The starting design is a 74-residue minibinder that lays its first strand alongside a strand of the target, pairing backbone to backbone, while its first helix covers a neighboring patch of helix and loop. The target is a xylose isomerase-like TIM barrel domain-containing protein from Aspergillus, or possibly one domain of it. All structures and binding effects here come from computation, not measurement.

Target sequence: MLPASCSPPISTDDGFIEESHRAGGPNLCGFPSVFCGTISVEECPMEDIWTIATKWDIKIITFYMGNFKPRFELSKEPTPTLRLRAPNKSKTHWLEAAREIYQRLCEDGLHIAVEILDESYDFLSNI

Starting binder sequence: MKASIEITFKSDDPEKQKRLFKRAERMWKELIKKAKKVDEELKGTGEMKILKAEADDDDGIIPITVVANDKALN

In silico complex, binder last:
Amino acid sequence: MLPASCSPPISTDDGFIEESHRAGGPNLCGFPSVFCGTISVEECPMEDIWTIATKWDIKIITFYMGNFKPRFELSKEPTPTLRLRAPNKSKTHWLEAAREIYQRLCEDGLHIAVEILDESYDFLSNI
Amino acid sequence: MKASIEITFKSDDPEKQKRLFKRAERMWKELIKKAKKVDEELKGTGEMKILKAEADDDDGIIPITVVANDKALN
Repeated sequence: MLPASCSPPISTDDGFIEESHRAGGPNLCGFPSVFCGTISVEECPMEDIWTIATKWDIKIITFYMGNFKPRFELSKEPTPTLRLRAPNKSKTHWLEAAREIYQRLCEDGLHIAVEILDESYDFLSNI
Repeated sequence: MKASIEITFKSDDPEKQKRLFKRAERMWKELIKKAKKVDEELKGTGEMKILKAEADDDDGIIPITVVANDKALN
């Protein structure tokens, strides 16, 4: 029997979060974050990712895949992340969409965090 | 092989966007395959830095910048 306090389908148990400007997980690096490098990904199911996002009425403007770290924490380890920039008006379902996209990546053995980010944010790294 | 990718999608047409994402998926797979072959022949580091591309209704997906870590792939 599961205690009621640990049964909610809430993001904290699986490391997914929802903030005013983004949603995703698991264990997204701190924000603001910047793209800082490459990752080992040989194939990515981009069409299926589009299909999931479209199911949740999320228009993908930019598809970023690589390593990310907090802009102001130089010693932090980078986090492999799929970052999708999208209009904030679709934010209602970002957490659910991010979970589904992550599950789809895991089916291919890709354990890459998924971050859906407000399109107004564009933090490109010089790396 | 390590790599990164950034693709900006300019189409608002859902049907074209679906096709562009399918093309992006194929492009990524083909670029990695080519980079591996070149990397093996040249004994490189097995790393392809930053791939930046634009996806457009009329032109498909065009790599704008591809920088490998010692060997560039365009």

Does p.Phe9Asn make the binder stick better to the target? Yes, predicted binding improves greatly. Phe9, on the binder's first strand, makes a backbone hydrogen bond with target Ile61. Asn9 keeps it, rests against Ile61 and adds a hydrogen bond to the backbone of target Ile60. A small amide probably suits this exposed backbone better than a ring that cannot make such a bond. Other contacts shift too, with binder Trp28 settling against target Val41 and Glu42. This mutant becomes the working design.

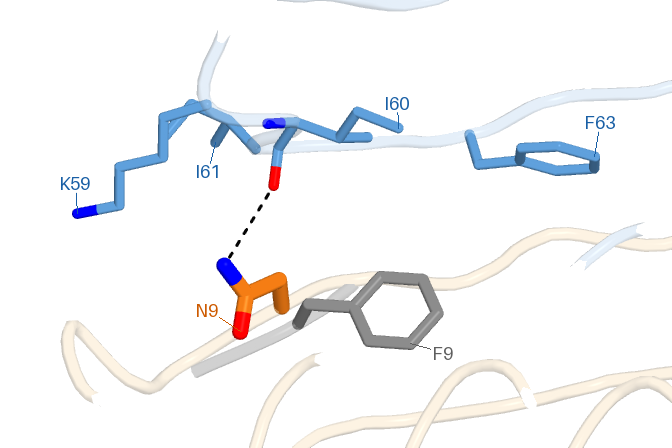
The p.Phe9Asn site, with the old side chain in gray, the new one in orange and target Lys59, Ile60, Ile61 and Phe63 in blue. Throughout, dashed lines are the polar contacts of just the one model drawn; the text counts only contacts that most of the models share.

Weaker or stronger: the binder with p.Ala3Ile? Much weaker, by prediction. This strand position keeps its backbone hydrogen bond to target Ile39, but binder Ser4 loses target Phe35 and Thr38, and binder Ile5 loses target Met65. The branched side chain may unseat the strand, a cost that a new backbone bond from binder Met1 to target Ser40 does not repay. Ala3 stays.

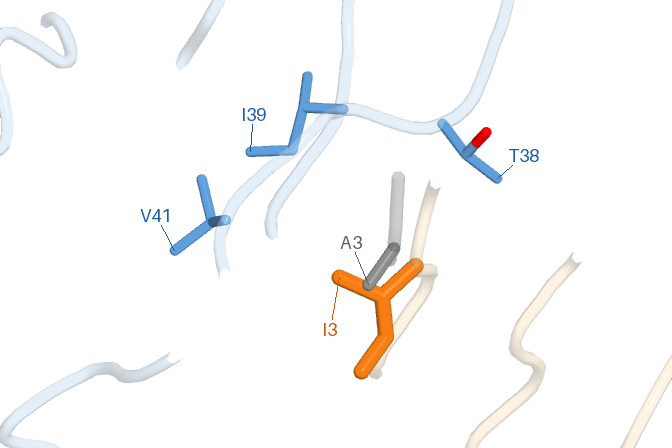
The p.Ala3Ile site beside target Thr38, Ile39 and Val41.

What would you expect if p.Ala68Val were applied? Expect roughly unchanged binding. Neither residue, on the binder's third strand, makes lasting contact with the target, and a new contact between binder Thr8 and target Thr62 brings no evident benefit. The substitution is not kept.

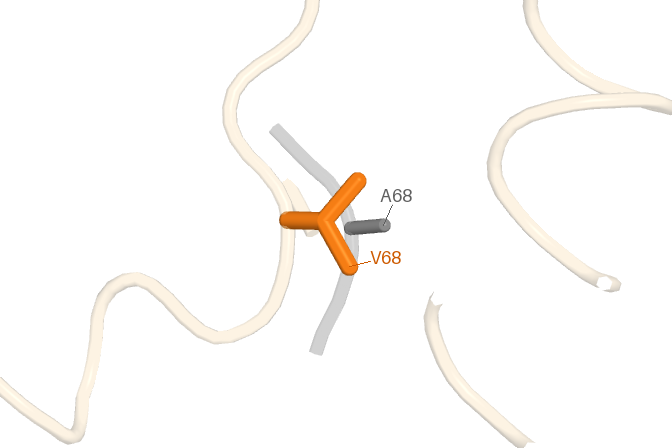
The p.Ala68Val site, with no target residue near enough to show.

Could you tell me whether p.Met1Leu improves affinity? No, predicted affinity drops. At the binder's tip, Met1 only grazes target Ile39, Ser40 and Glu42, and leucine brushes the same residues plus Val41. Such faint contacts do not explain the loss. Met1 is retained.

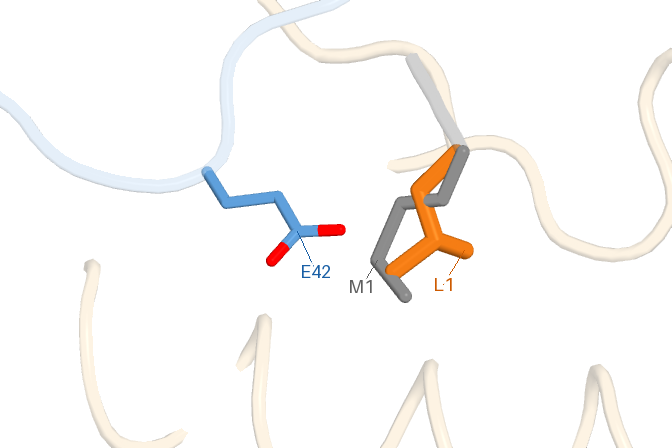
The p.Met1Leu site near target Glu42.

Does p.Ile5Val help the binder hold the target? No, modelled binding stays roughly where it was. Ile5, on the first strand, nestles against target Met46 and Met65. Valine keeps the Met46 contact and the backbone bond to Met65, trading side-chain contact with Met65 for target Phe63. This hydrophobic patch seems to accept either compact, branched residue. The working design keeps Ile5.

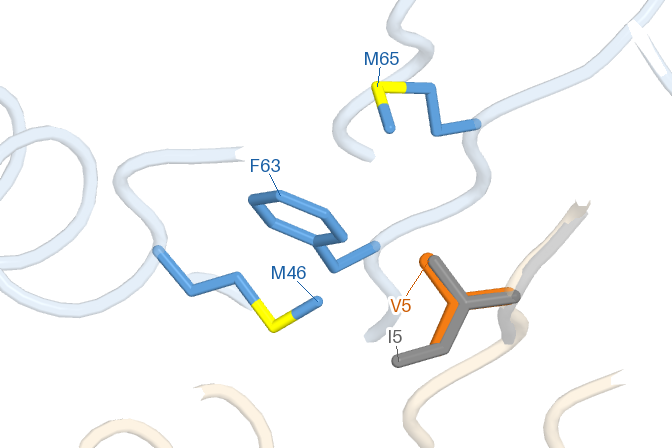
The p.Ile5Val site among target Met46, Phe63 and Met65.

Is the binder weaker or stronger with p.Ile5Phe? It is predicted to be far weaker. The ring retains isoleucine's contacts and also reaches target Cys44 and Phe63, but binder Trp28 loses its hold on target Met65. Since valine is tolerated, the likely problem is bulk: phenylalanine may crowd a space shared with the binder's helix. The mutant is set aside.

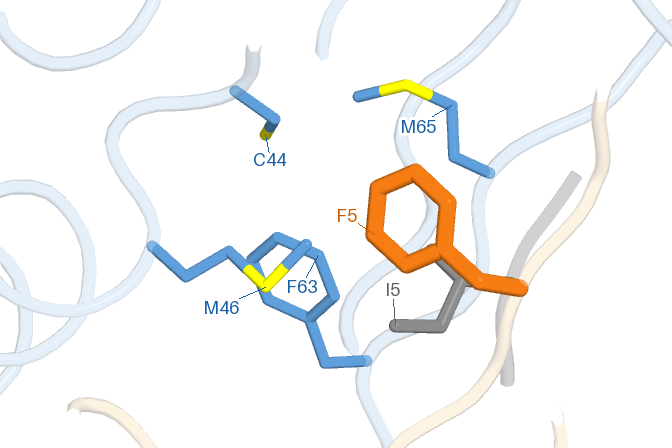
The p.Ile5Phe site among target Cys44, Met46, Phe63 and Met65.

What should happen with p.Lys36Gln? Expect about the same binding. Lys36, on the first helix, forms a salt bridge with target Glu42, whereas neutral glutamine hardly reaches it. The bridge apparently contributes little, as is common for charge pairs exposed to water. Lys36 remains.

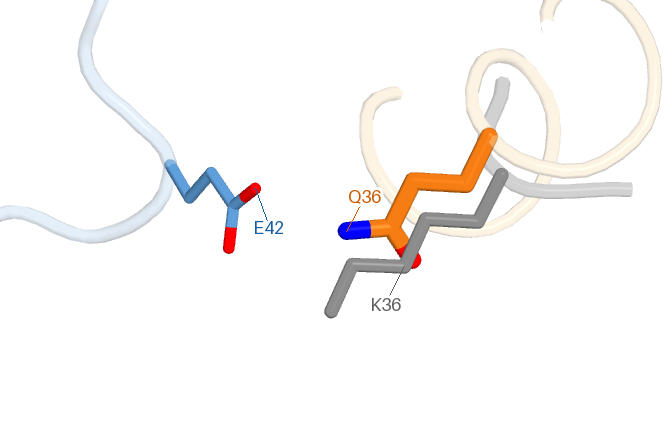
The p.Lys36Gln site opposite target Glu42.

Would p.Lys2Arg raise affinity for the target? No, computed affinity is steady. Both long, positive side chains lie against target Thr38 and Ile39 from the start of the binder's strand, so arginine seems to offer nothing new. The working design is unchanged.

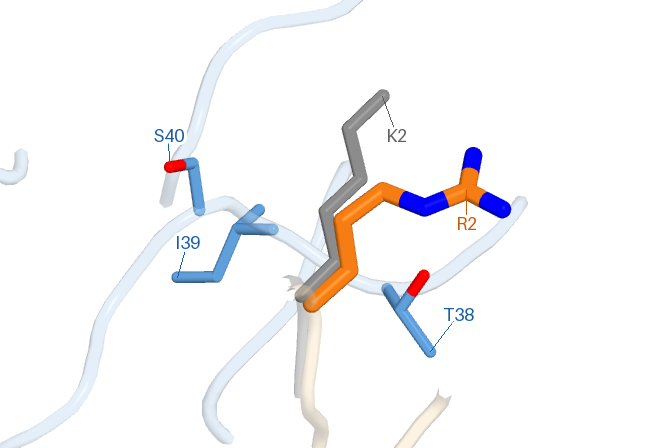
The p.Lys2Arg site beside target Thr38, Ile39 and Ser40.

Does the binder stick better with p.Ala24Val? No, predicted binding becomes much worse. Ala24, on the first helix, just skims target Met46, while valine presses against it. Binder Ile5 gains target Phe63 and binder Met1 gains a backbone bond to target Val41, while binder Lys2 loses target Thr38. These shifts suggest that the added bulk disturbs a close fit, and valine also tends to suit helices less well. Ala24 stays.

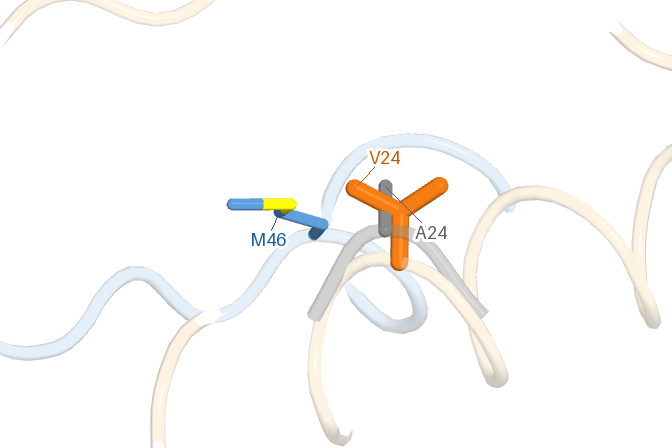
The p.Ala24Val site next to target Met46.

Weaker or stronger with p.Ser11His? Neither, according to the prediction. Ser11 sits in a binder loop in marginal contact with target Lys59, and histidine finds no stable partner on the target, so little is lost or gained. It is not carried forward.

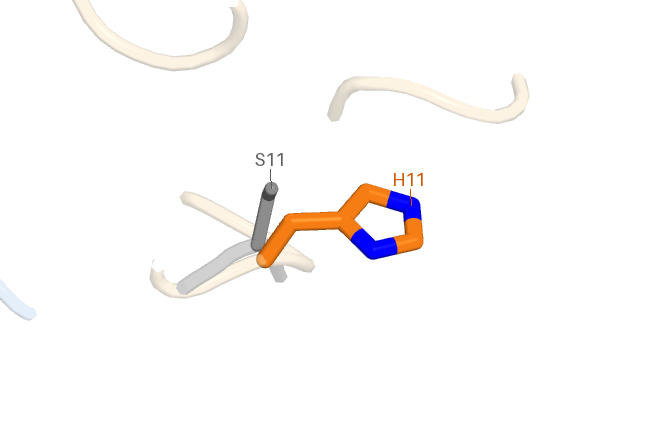
The p.Ser11His site, with no target residue within drawing range.

What would you expect from p.Phe21Leu? Expect weaker binding. From the binder's first helix, Phe21 spans target Met46, Trp50, Ile60 and Phe63, but leucine reaches only Met46 and Trp50. Binder Gln17 and Lys18 also lose touch with Trp50, although binder Thr65 picks up target Thr38. The broad ring probably fills this hydrophobic hollow and steadies the helix over it. Phe21 is kept.

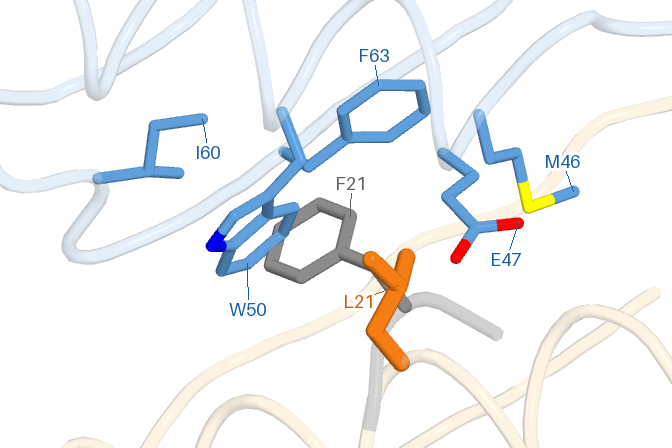
The p.Phe21Leu site with target Met46, Glu47, Trp50, Ile60 and Phe63.

Can p.Lys33Glu improve the binder's affinity? No, predicted affinity holds level. This helix position has no persistent target contact with either charge, which probably explains why the reversal matters so little. Lys33 remains.

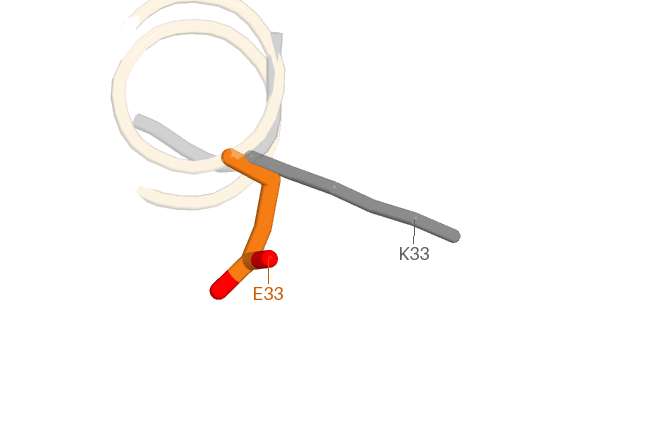
The p.Lys33Glu site, with no target residue close enough to appear.

Does p.Glu6Arg make the binder cling more tightly? Yes, modelled binding improves. On the first strand, glutamate and arginine both lie across target Thr62 and Tyr64, so the contacts alone do not explain the gain. One possibility is that a negative carboxylate is a poor match for this uncharged, partly aromatic surface. This mutant becomes the working design, carrying Asn9 and Arg6.

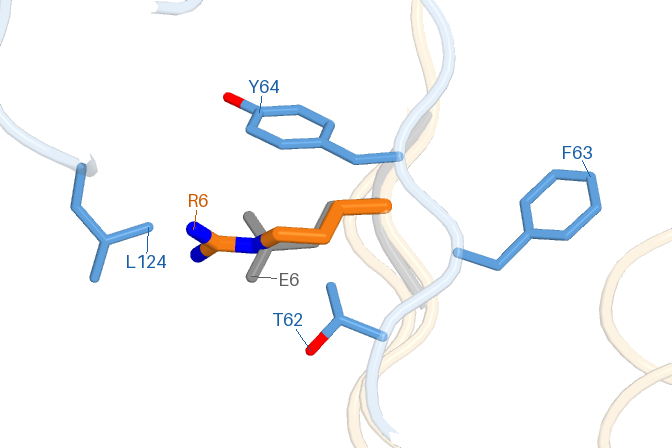
The p.Glu6Arg site with target Thr62, Phe63, Tyr64 and Leu124.

Is binding weaker or stronger after p.Lys22Asn? Neither, as computed. Lys22, on the first helix, rests against target Glu47, and asparagine keeps that contact while adding a hydrogen bond. The new bond may simply replace one with water or offset the lost positive charge. Lys22 stays.

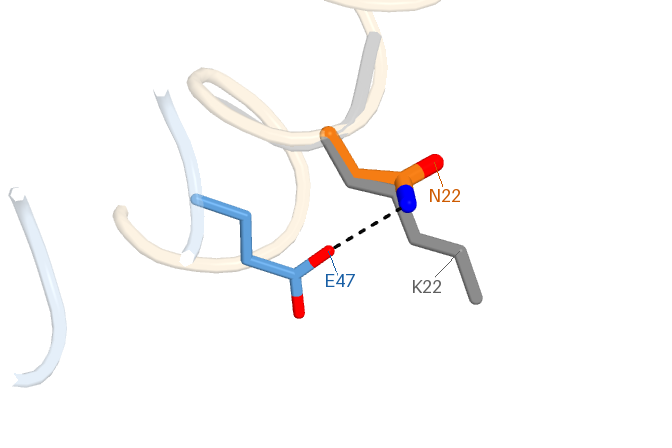
The p.Lys22Asn site beside target Glu47.

What is likely to follow from p.Arg6Leu? Expect little change in binding. Leucine covers target Thr62 and Tyr64 as arginine does, and neighboring binder Thr8 gains contact with Thr62. Because an uncharged residue does about as well, the earlier gain probably comes from removing glutamate more than from adding positive charge. The working design retains Arg6.

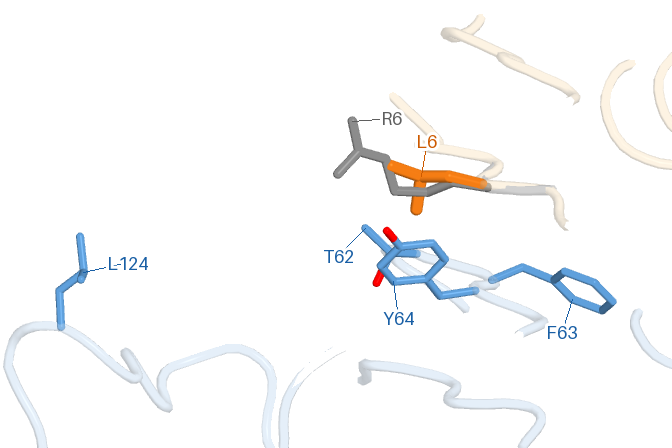
The p.Arg6Leu site with target Thr62, Phe63, Tyr64 and Leu124.

Could you say whether p.Glu30Lys improves affinity? No, modelled affinity is essentially steady. Neither side chain at this helix position engages the target consistently, so the positive charge has no obvious partner. Glu30 is left in place.

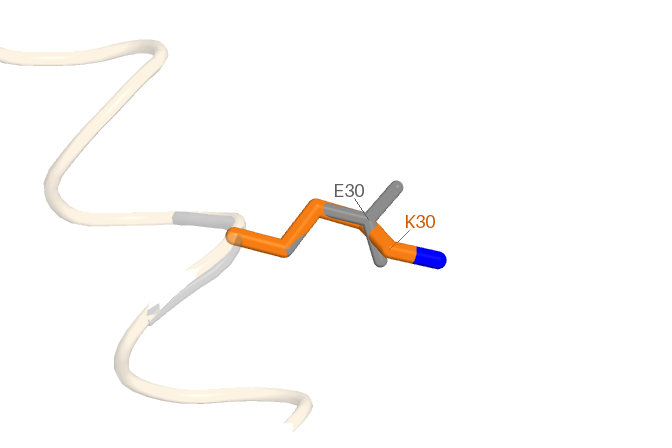
The p.Glu30Lys site, with no target residue near enough to draw.

Does p.Thr8Ser make the binder stick better? No, predicted binding stays about the same. Both small hydroxyl residues on the first strand touch target Ile61 and Thr62 only lightly, so threonine's methyl group seems dispensable. The substitution is not adopted.

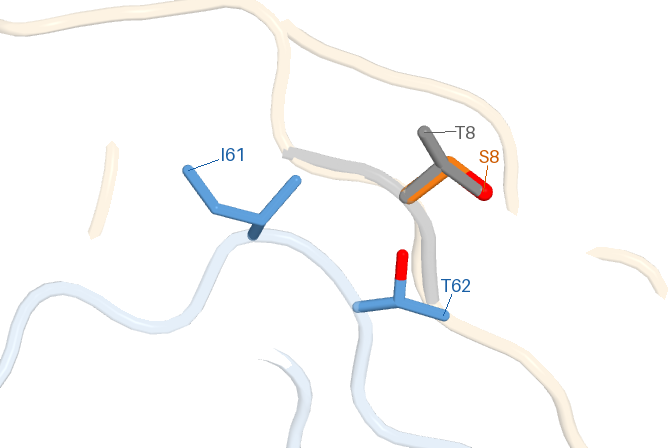
The p.Thr8Ser site beside target Ile61 and Thr62.

The best design overall is p.Glu6Arg/p.Phe9Asn. It is predicted to bind far better than the starting design, and its interface is modelled with confidence.

Final binder sequence: MKASIRITNKSDDPEKQKRLFKRAERMWKELIKKAKKVDEELKGTGEMKILKAEADDDDGIIPITVVANDKALN

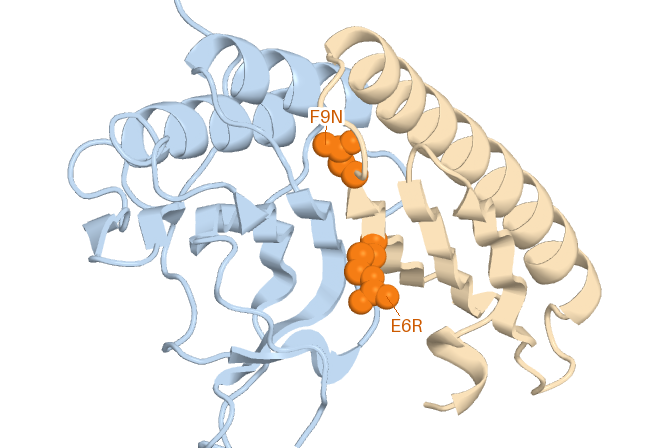
The whole final complex, with the target in pale blue, the binder in pale orange and the substituted side chains as orange spheres.

For this target, the predictions favor a binder strand whose positions 3, 5, 7 and 9 pair with the backbone of target Ile39, Met65, Phe63 and Ile61. Along that strand, they prefer small alanine at 3, compact isoleucine or valine at 5, arginine or leucine over glutamate at 6, and asparagine at 9, where it can bond to the backbone of target Ile60.

On the binder's helix, they favor a broad aromatic ring at 21 to fill the hollow around target Met46 and Trp50, with small alanine at 24. Binder Trp28 and Glu25 also contact target Met46 and bond to nearby backbone, though neither is varied here. The polar residues at binder positions 2, 22 and 36 tolerate the swaps tried, as do the outlying positions 8, 11, 30, 33 and 68. The predictions argue against extra bulk at 3, 5 or 24, a smaller side chain at 21, and leucine in place of Met1.